# Substitutions at a modelled antibody interface on a NIPSNAP domain-containing protein

The surface covered by the binder combined greasy helical patches with a charged strand and its neighbouring loops. It belonged to a NIPSNAP domain-containing protein from Pseudonocardiaceae, and the binder was an antibody Fv. Structures and outcomes alike were computed, the outcomes from a model's own confidence in the interface; nothing was measured.

Target sequence: MEFRCIKVRLHPGRRARAVEWMRSFGERYSEAVEAMNNNGLRHEVVFLGSDADGDYLLMMQASDDFAATTRAFLNSTLPIDREALAVLDDIGERGQELPVLVQLHANE

Starting heavy and light chains: VH: EVQLLESGGGLVQPGGSLRLSCAASGLTEYLQIMTWVRQAPGKGLEWVSGIRLRDGKTYYADSVKGRFTISRDNSKNTLYLQMNSLRAEDTAVYYCAKVFLFTNFFEYWGQGTLVTVSS VL: DIQMTQSPSSLSASVGDRVTITCRSSQGIEISLAWYQQKPEKAPQSLIYAASRLSSGVPSRFSGSGSGTDFTLTISNLQPEDFATYYCQQTLSSPPTFGGGTKVEIK

Predicted structure:
């Protein structure tokens, strides 16, 4: 299992839209899980941050094959995925992958 | 599968104009940025211009700003580069490229079209 | 603009060799680095992004490493189809900028 973190810089004024979009997954949880199963995304945690240049999301993701996951997401016909693509295209200014410094897993 | 095919290159005199085309297929609806990258004979790669397909926002290298215009025809998935006030240093193979998401990584490239600017 | 410097400008190697190409940025770019392969009279092809992630269809004998300002492309078990020119590129900021290239030639 591989991990990545994508920093998505938001366009000015798009913080509220980003938050509302993220909250919608709670209401559509089973639909979101179906989408994740279809593209192979195993885990996703999204953080909201700010700095002098504005707002951003940190999207921490886990997959066994990110190339396949990304391709399946971009080509998905599931309504929740089409909506996610449209929102990202609207609110996201640029994306940058951040380095993974350490990956630790506790034993059971 | 993304496929990109450039055309419109040729021989032109300094000060002249030329319009390049890139026929694109296999693009998805969202997160599509298209670019032009050039390579002078025997030299390295230089980014020229980009366009974000959904909102039409354009970007230019300082070396071409004010002389080149990137545009597109939505109905035909065709990207254009209008080149005006051409100079000898604009001589290059011009590649059409598709950016990965909204990064600066050029995931797919066309085969290129040669522009020669000489008297 | 962020300047990218590649080393060496060329190298000679034999099939089966392990080769290493380096790339240095003029300022920190974390892992925002890509590698491209260009064969004679052909377009560049994407090889690696985010310093170490292989593009689709790229053989596992290619690997990338580095973070910050110093980056390495390694080709293990060099094959006949790997003789080409390799370019690095920073993907952090506009304008995106490329290294000068490294030509890998048959010995």
């Amino acid at each position: 299992m591989e991990f990545r973190c994508i920093k998505v810089r938001l366009h000015p004024g798009r913080r509220a839209r980003a938050v509302e979009w993220m909250r919608s997954f709670g209401e559509r949880y089973s639909e979101a899980v179906e989408a994740m199963n279809n593209n192979g995304l195993r885990h996703e945690v999204v953080f909201l941050g700010s700095d002098a240049d504005g707002d951003y999301l940190l999207m921490m993701q886990a997959s066994d094959d990110f190339a396949a996951t990304t391709r399946a997401f971009l080509n998905s016909t599931l309504p929740i995925d089409r909506e996610a693509l449209a929102v990202l295209d609207d609110i996201g200014e640029r994306g940058q992958e951040l380095p993974v410094l350490v990956q630790l897993h506790a034993n059971e | 599968e993304v496929q990109l095919l450039e055309s419109g290159g040729g021989l032109v005199q300094p000060g002249g104009s030329l319009r390049l085309s890139c026929a694109a297929s296999g693009l998805t609806e969202y997160l599509q940025i298209m670019t032009w990258v050039r390579q002078a004979p025997g030299k390295g790669l230089e980014w020229v211009s980009g366009i974000r397909l959904r909102d039409g926002k354009t970007y230019y290298a300082d070396s071409v700003k004010g002389r080149f215009t990137i545009s597109r025809d939505n109905s035909k998935n065709t990207l254009y580069l209008q080149m005006n006030s051409l100079r000898a240093e604009d001589t290059a193979v011009y590649y059409c490229a598709k950016v990965f998401l909204f990064t600066n990584f050029f995931e797919y490239w066309g085969q290129g079209t040669l522009v020669t600017v000489s008297s | 603009d962020i300047q990218m410097t590649q080393s060496p400008s060329s190298l000679s190697a034999s099939v089966g060799d392990r080769v290493t190409i380096t790339c240095r940025s003029s300022q920190g770019i974390e892992i925002s680095l890509a590698w491209y392969q260009q064969k004679p009279e052909k377009a560049p092809q994407s090889l690696i992004y985010a310093a170490s992630r292989l593009s689709s269809g790229v053989p596992s004998r290619f690997s990338g490493s580095g973070s910050g300002t110093d980056f390495t492309l390694t080709i293990s078990n060099l094959q006949p189809e790997d003789f080409a020119t390799y370019y690095c590129q920073q993907t952090l900021s506009s304008p995106p900028t490329f290294g000068g290239g490294t030509k890998v030639e048959i010995k």

Numbering is sequential along each chain. In the starting model, the first and second heavy-chain loops (CDR-H1 and CDR-H2) lay over target Arg82, Leu85, Ala86, Leu88 and Asp89. CDR-H3 reached from Thr70 and Leu74 to Val8 and Gly95, while the light chain covered Gln96 to Pro99 and Glu2. Each step below was compared with the running best.

## 1. Heavy-chain Arg52Asn with light-chain Ile31Lys

Heavy-chain Arg52, in CDR-H2, formed a salt bridge with target Asp89 and hydrogen-bonded to the backbone of Asp89 and Gly92. Light-chain Ile31, in CDR-L1, lay against Glu97, Leu98 and Pro99. The pair was worth a look, because it was predicted to impair binding greatly. The starting design was retained. Asn52 only grazed Asp89, and Lys31 kept only Pro99. Losing a positive charge beside Asp89 probably contributed, but the two substitutions were not separated.

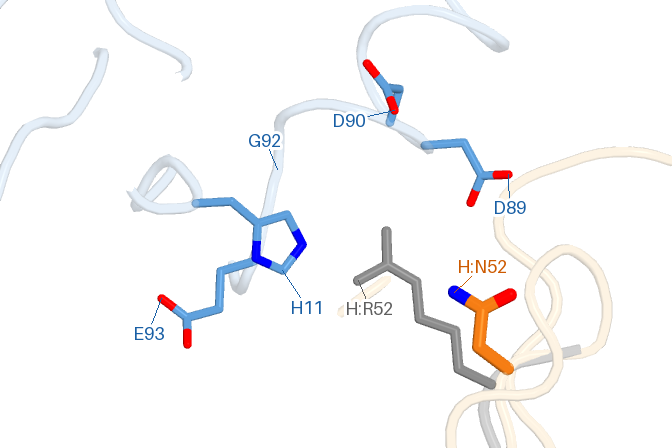
Close-up of heavy-chain Arg52Asn, with the old side chain gray, the new one orange, and target His11, Asp89, Asp90, Gly92 and Glu93 blue. In every panel, a dashed line is a polar contact in that particular model; the text counts only contacts that most of the models share.

## 2. Heavy-chain Phe102Leu with light-chain Glu30Leu

Heavy-chain Phe102, in CDR-H3, contacted target Val8, Gly92, Arg94 and Gly95, with a backbone-to-backbone hydrogen bond to Gly95. Light-chain Glu30, in CDR-L1, hydrogen-bonded to Gln96 and touched Pro99. Next to the running best, the double variant was predicted to bind better, and it was carried forward. Leu102 made only light contacts, including Val8 and Leu88; Leu30 kept Pro99. Heavy-chain Leu101 took over the backbone bond to Gly95, while Glu29 lost its salt bridge with Arg82. The smaller side chain at 102 may have let the loop resettle, though neither substitution can be credited alone.

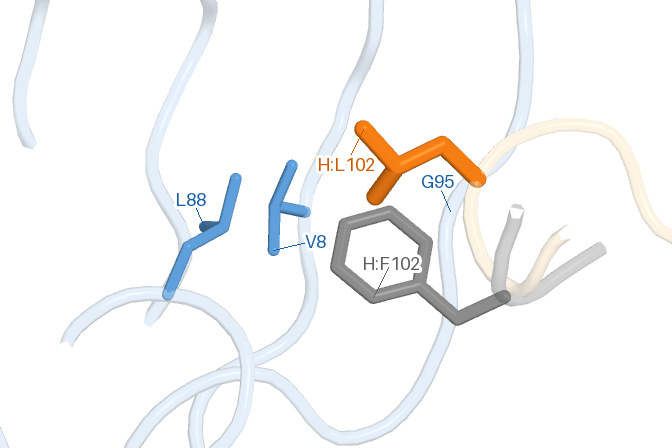
Close-up of heavy-chain Phe102Leu, with the old binder laid onto the new pose and target Val8, Leu88 and Gly95 shown.

## 3. Heavy-chain Leu101Ala with light-chain Leu30Tyr

Heavy-chain Leu101 now lay against target Glu93 and Arg94 and held the backbone bond to Gly95. Light-chain Leu30 rested on Pro99. The entry for this pair read: predicted to be a greatly impaired binder. The running best was unchanged. Ala101 merely brushed Gly95, and Tyr30 moved to Gln96. Heavy-chain Arg52 also lost its hydrogen bonds to the backbone of Asp89 and Gly92. Alanine's small side chain probably gave too little contact, but Tyr30 may have shared in the loss.

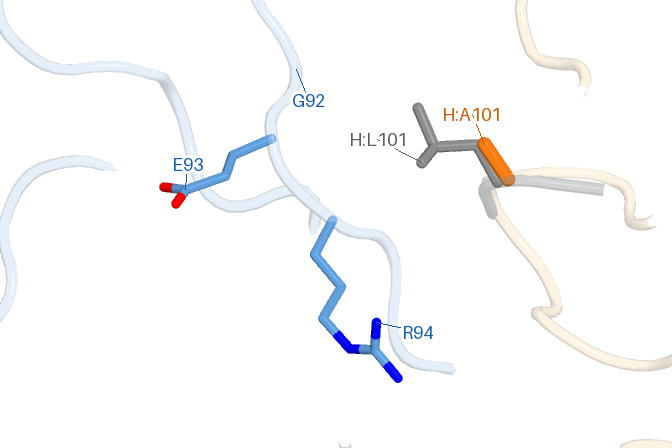
Close-up of heavy-chain Leu101Ala beside target Gly92, Glu93 and Arg94.

## 4. Heavy-chain Lys57Ser with heavy-chain Phe100Tyr

Lys57, in CDR-H2, had no steady target contact. Phe100, in CDR-H3, lay against target Thr70 and Leu74. These substitutions were worth a look, because together they were predicted to improve binding, and both were carried forward. Ser57 still had no steady contact, and Tyr100 touched the same two residues as Phe100. Tyrosine keeps the aromatic ring and adds a polar hydroxyl, which may suit a patch containing both threonine and leucine. The contacts, however, do not explain the gain or divide it between the two changes.

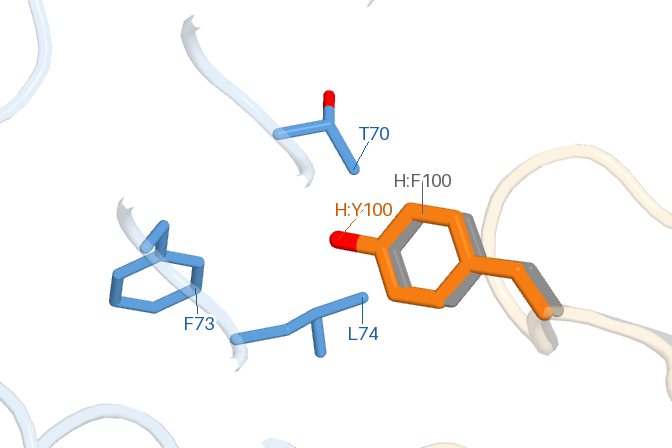
Close-up of heavy-chain Phe100Tyr beside target Thr70, Phe73 and Leu74.

## 5. Heavy-chain Leu101Ile

Leu101 lay against target Glu93 and Arg94 and made the backbone bond to Gly95. Next to the running best, the Leu101Ile variant was predicted to bind better, and it became the new running best. Ile101 kept the backbone bond but not the steady side-chain contacts. Elsewhere, heavy-chain Arg52 gained a hydrogen bond to the backbone of Glu93, and Arg54 formed a salt bridge with Asp89. Those polar contacts may have helped; isoleucine's own contacts do not account for the improvement.

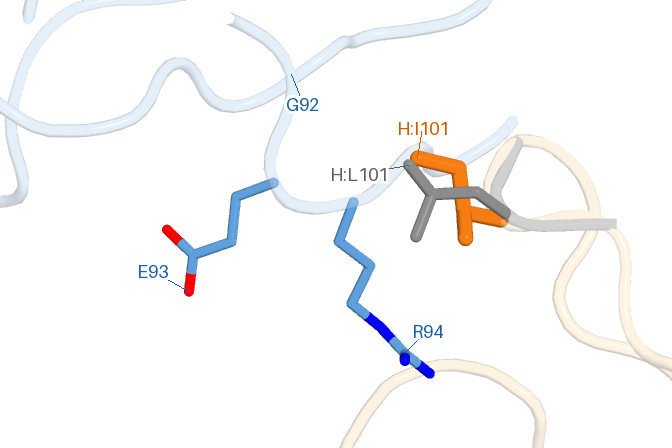
Close-up of heavy-chain Leu101Ile beside target Gly92, Glu93 and Arg94.

## 6. Heavy-chain Tyr100Arg

Tyr100 rested on target Thr70 and Leu74. The entry for the Tyr100Arg variant read: predicted to be a greatly impaired binder. Tyrosine was kept. The model gave no reliable placement for the variant, so its contacts could not be read. A likely reason is that arginine put a charge where an aromatic ring had met a largely greasy patch.

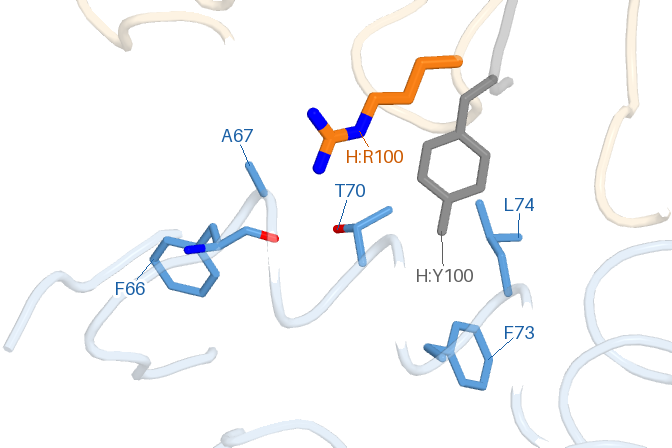
Close-up of heavy-chain Tyr100Arg, with the variant laid onto the earlier design's pose and target Phe66, Ala67, Thr70, Phe73 and Leu74 shown.

## 7. Heavy-chain Ile101Asn with light-chain Thr91Asp

Heavy-chain Ile101 held the backbone bond to target Gly95. Light-chain Thr91, in CDR-L3, made a hydrogen bond from its own backbone to Arg94. The pair was worth a look, because it was predicted to impair binding greatly, and neither substitution was kept. Asn101 only skimmed Glu93 and Gly95, whereas Asp91 preserved its backbone bond. Heavy-chain Arg52 lost its bond to Glu93. Replacing a greasy side chain with a polar one at 101 may have weakened the loop, though Asp91 was not tested separately.

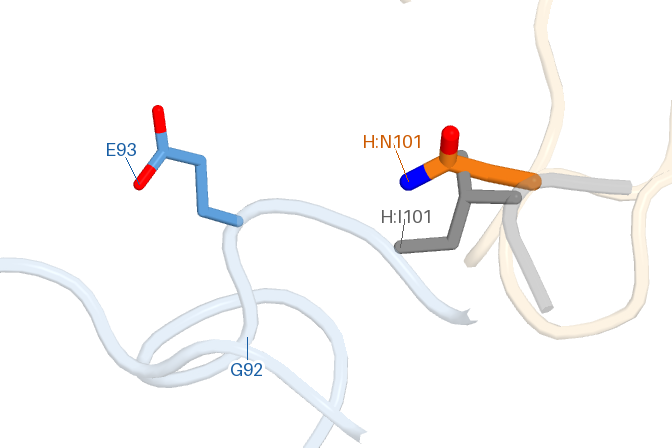
Close-up of heavy-chain Ile101Asn beside target Gly92 and Glu93.

## 8. Heavy-chain Leu102Ser

Leu102 sat against target Ile6 and Val8. Next to the running best, the Leu102Ser variant was predicted to bind far worse, so leucine stayed. Ser102 made only faint contact with Gly95 and Gln96. Contacts by heavy-chain Thr28 with Leu74 and Asn104 with Arg94 also disappeared. Serine is smaller and more polar, and probably could not replace leucine's greasy contact with the strands.

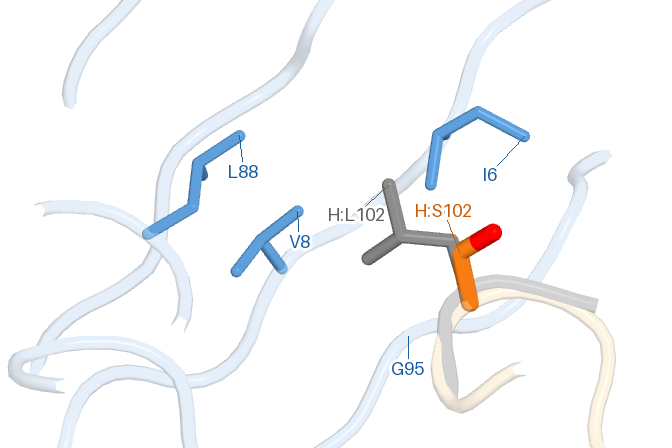
Close-up of heavy-chain Leu102Ser beside target Ile6, Val8, Leu88 and Gly95.

## 9. Heavy-chain Tyr100Glu with heavy-chain Asn104Asp

Tyr100 covered target Thr70 and Leu74. Asn104, also in CDR-H3, touched Arg94 and hydrogen-bonded to the backbone of Gly95. The entry for this pair read: predicted to be a greatly impaired binder. The running best stood. Glu100 scarcely met Thr70, Asp104 scarcely met Gly95, and Ile101 lost its backbone bond. Glutamate's charge was probably a poor substitute for the aromatic ring, but the contribution of Asp104 remained unresolved.

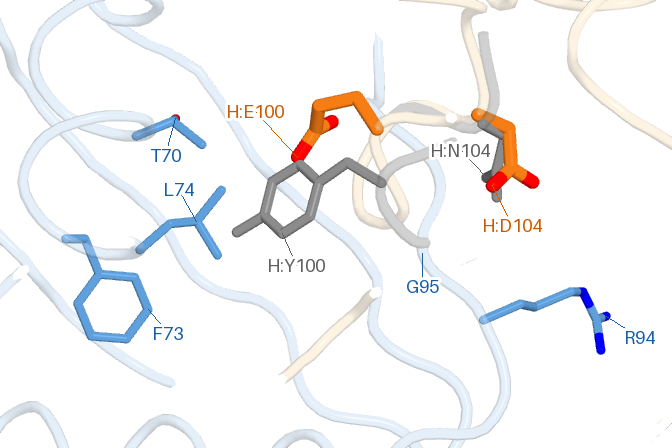
Close-up of heavy-chain Tyr100Glu and Asn104Asp beside target Thr70, Phe73, Leu74, Arg94 and Gly95.

## 10. Heavy-chain Tyr30Asn with heavy-chain Leu31Tyr

Both residues lay in CDR-H1. Tyr30 covered target Arg82, Leu85 and Ala86; Leu31 contacted Leu88 and Asp89 and made a hydrogen bond from its backbone to Asp89. The pair was worth a look, because it was predicted to impair binding greatly, and the original residues were retained. Asn30 now contacted Leu74 and hydrogen-bonded to its backbone and to Arg82, while Tyr31 also moved to Leu74. The new polar contacts probably did not repay the lost coverage of Leu85, Ala86 and Leu88. The pair does not show which change mattered more.

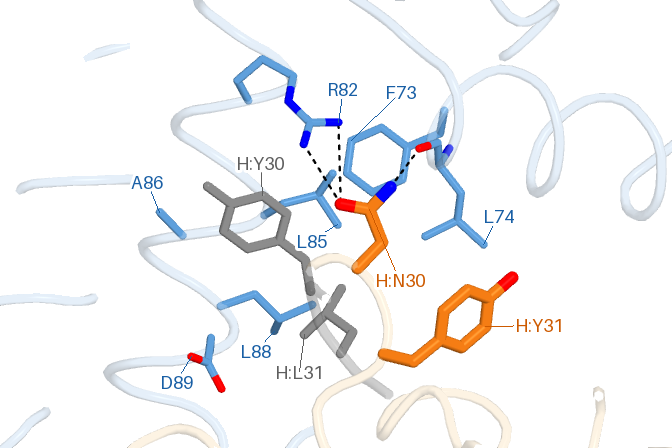
Close-up of heavy-chain Tyr30Asn and Leu31Tyr beside target Phe73, Leu74, Arg82, Leu85, Ala86, Leu88 and Asp89.

## 11. Light-chain Ala50Ser

Ala50, in CDR-L2, lay against target Glu97. Next to the running best, the Ala50Ser variant was predicted to bind about equally well, and alanine was retained. Ser50 kept that contact and added a hydrogen bond to Glu97. The extra bond brought no clear predicted benefit, perhaps because light-chain Arg53 already paired with Glu97.

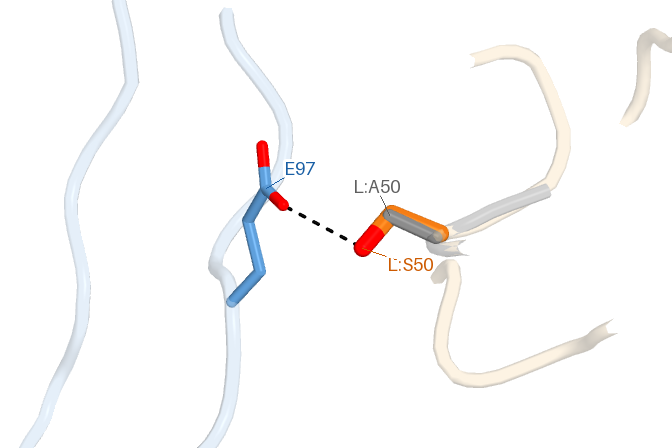
Close-up of light-chain Ala50Ser beside target Glu97.

## 12. Heavy-chain Arg54Lys with light-chain Leu30Trp

Heavy-chain Arg54, in CDR-H2, contacted target Asp89 and formed a salt bridge with it. Light-chain Leu30 touched Pro99. The entry for this pair read: predicted to be an equivalent binder. Neither substitution was carried forward. Lys54 lay near Asp89 and Asp90 without a steady salt bridge, and Trp30 stayed on Pro99. Lysine's retained positive charge may explain the tolerance, although opposing effects could have cancelled.

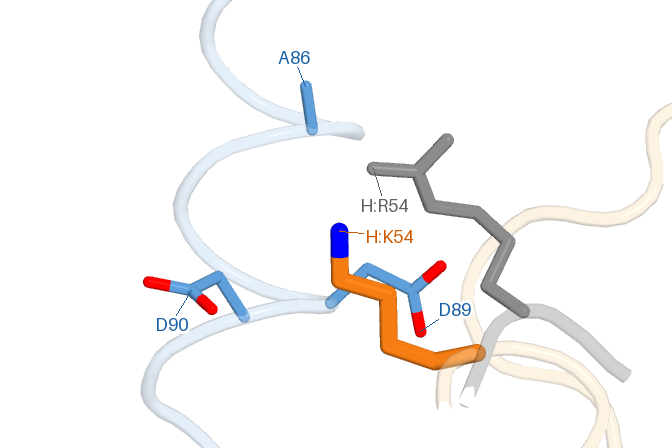
Close-up of heavy-chain Arg54Lys beside target Ala86, Asp89 and Asp90.

## 13. Light-chain Leu30Thr with light-chain Ser56Arg

Leu30 rested on target Pro99, while Ser56, in CDR-L2, lightly touched Arg71. The pair was worth a look, because it was predicted to leave binding about the same; the running best was retained. Thr30 made slight contact with Gln96 and Glu97, and Arg56 placed a like charge near Arg71. Neither change was clearly costly in the pair, but offsetting effects remain possible.

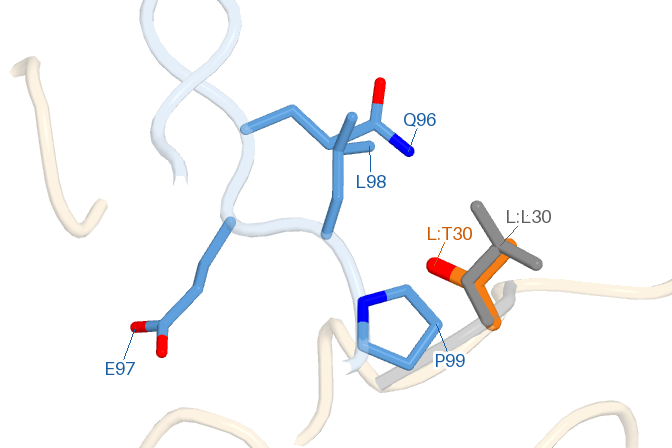
Close-up of light-chain Leu30Thr beside target Gln96, Glu97, Leu98 and Pro99.

## 14. Light-chain Ser93Asn

Ser93, in CDR-L3, made only marginal contact with target Arg94. Next to the running best, the Ser93Asn variant was predicted to bind about equally well, and serine remained. Asn93 was just as marginal, and light-chain Ala50 lost its contact with Glu97. One small polar residue had replaced another at the edge of the interface, which probably explains the limited effect.

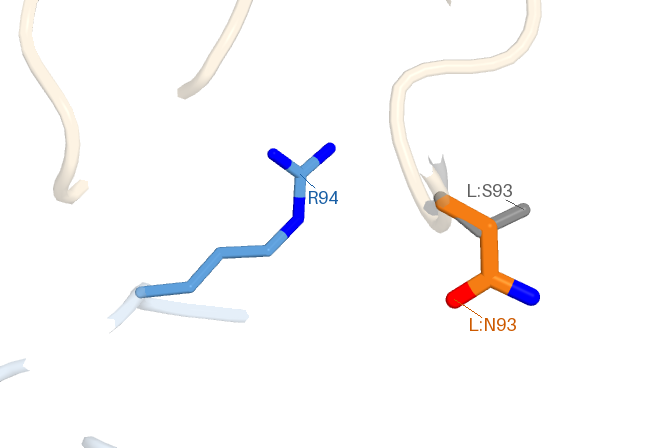
Close-up of light-chain Ser93Asn beside target Arg94.

## 15. Light-chain Tyr49Thr

Tyr49, a framework residue, lightly touched target Phe66 and Ala67. The entry for the Tyr49Thr variant read: predicted to be an equivalent binder. Tyrosine was retained. Thr49 had no steady contact, and light-chain Arg53 lost its hydrogen bond to the backbone of Phe3. The heavy-chain Arg54 salt bridge with Asp89 was also absent. The contacts do not explain why these losses carried no clear predicted cost.

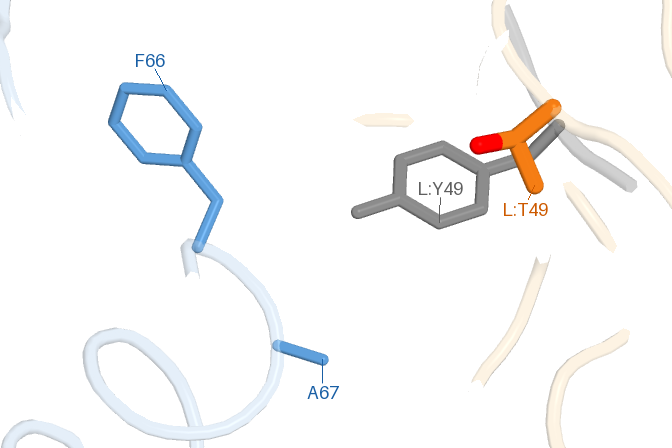
Close-up of light-chain Tyr49Thr beside target Phe66 and Ala67.

## 16. Light-chain Ser56Trp

Ser56 made slight contact with target Arg71. This substitution was worth a look, because it was predicted not to move binding appreciably, and serine was kept. Trp56 lay against both Ala67 and Arg71. The large aromatic ring gained contact, but that added surface apparently contributed little.

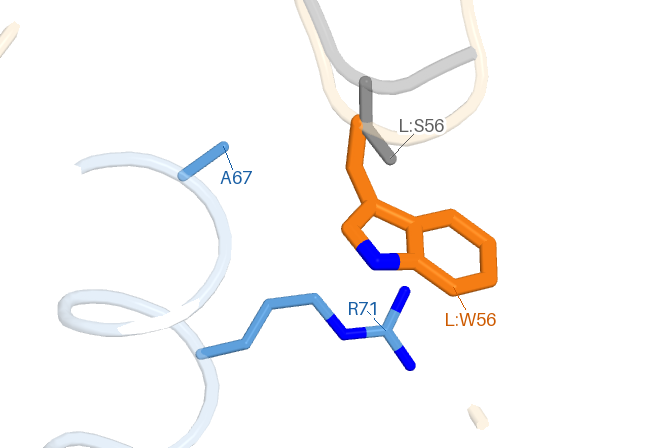
Close-up of light-chain Ser56Trp beside target Ala67 and Arg71.

## The final design

The overall best was the design reached with heavy-chain Leu101Ile. It also carried heavy-chain Lys57Ser, Phe100Tyr and Phe102Leu, and light-chain Glu30Leu. It was predicted to bind far better than the starting design.

Final heavy and light chains: VH: EVQLLESGGGLVQPGGSLRLSCAASGLTEYLQIMTWVRQAPGKGLEWVSGIRLRDGSTYYADSVKGRFTISRDNSKNTLYLQMNSLRAEDTAVYYCAKVYILTNFFEYWGQGTLVTVSS VL: DIQMTQSPSSLSASVGDRVTITCRSSQGILISLAWYQQKPEKAPQSLIYAASRLSSGVPSRFSGSGSGTDFTLTISNLQPEDFATYYCQQTLSSPPTFGGGTKVEIK

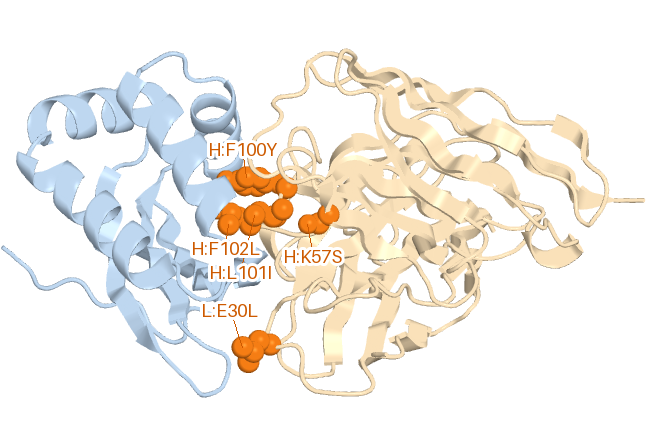
The whole final complex, with the target pale blue, the binder pale orange, and the side chains that differ from the start shown as orange spheres.

## What this target wants from a binder

The predictions favored a heavy-chain-centred interface. At heavy-chain 100, they favored an aromatic residue over target Thr70 and Leu74: arginine alone was strongly unfavorable, and glutamate failed alongside another change. At 102, leucine suited Ile6 and Val8, while serine was strongly unfavorable. At 101, isoleucine was preferred to leucine; alanine and asparagine fared badly, but only in pairs.

Heavy-chain Tyr30 and Leu31 are best kept together over the Arg82 to Asp89 helical surface, since their individual roles were not resolved. Arginine at 52 suits Asp89 and the nearby backbone, though its loss was tested only with light-chain Ile31Lys. A positive charge at 54 appears sufficient, with the same caution about pairing.

The light chain was more forgiving at the positions tested singly: 49, 50, 56 and 93. Position 30 accepted several side chains in pairs, so leucine there is reasonable rather than proven essential. The predictions favor protecting the greasy and aromatic heavy-chain contacts first, avoiding charge at 100 and small polar replacement at 102, and not assuming that an added contact at the light-chain edge will improve binding.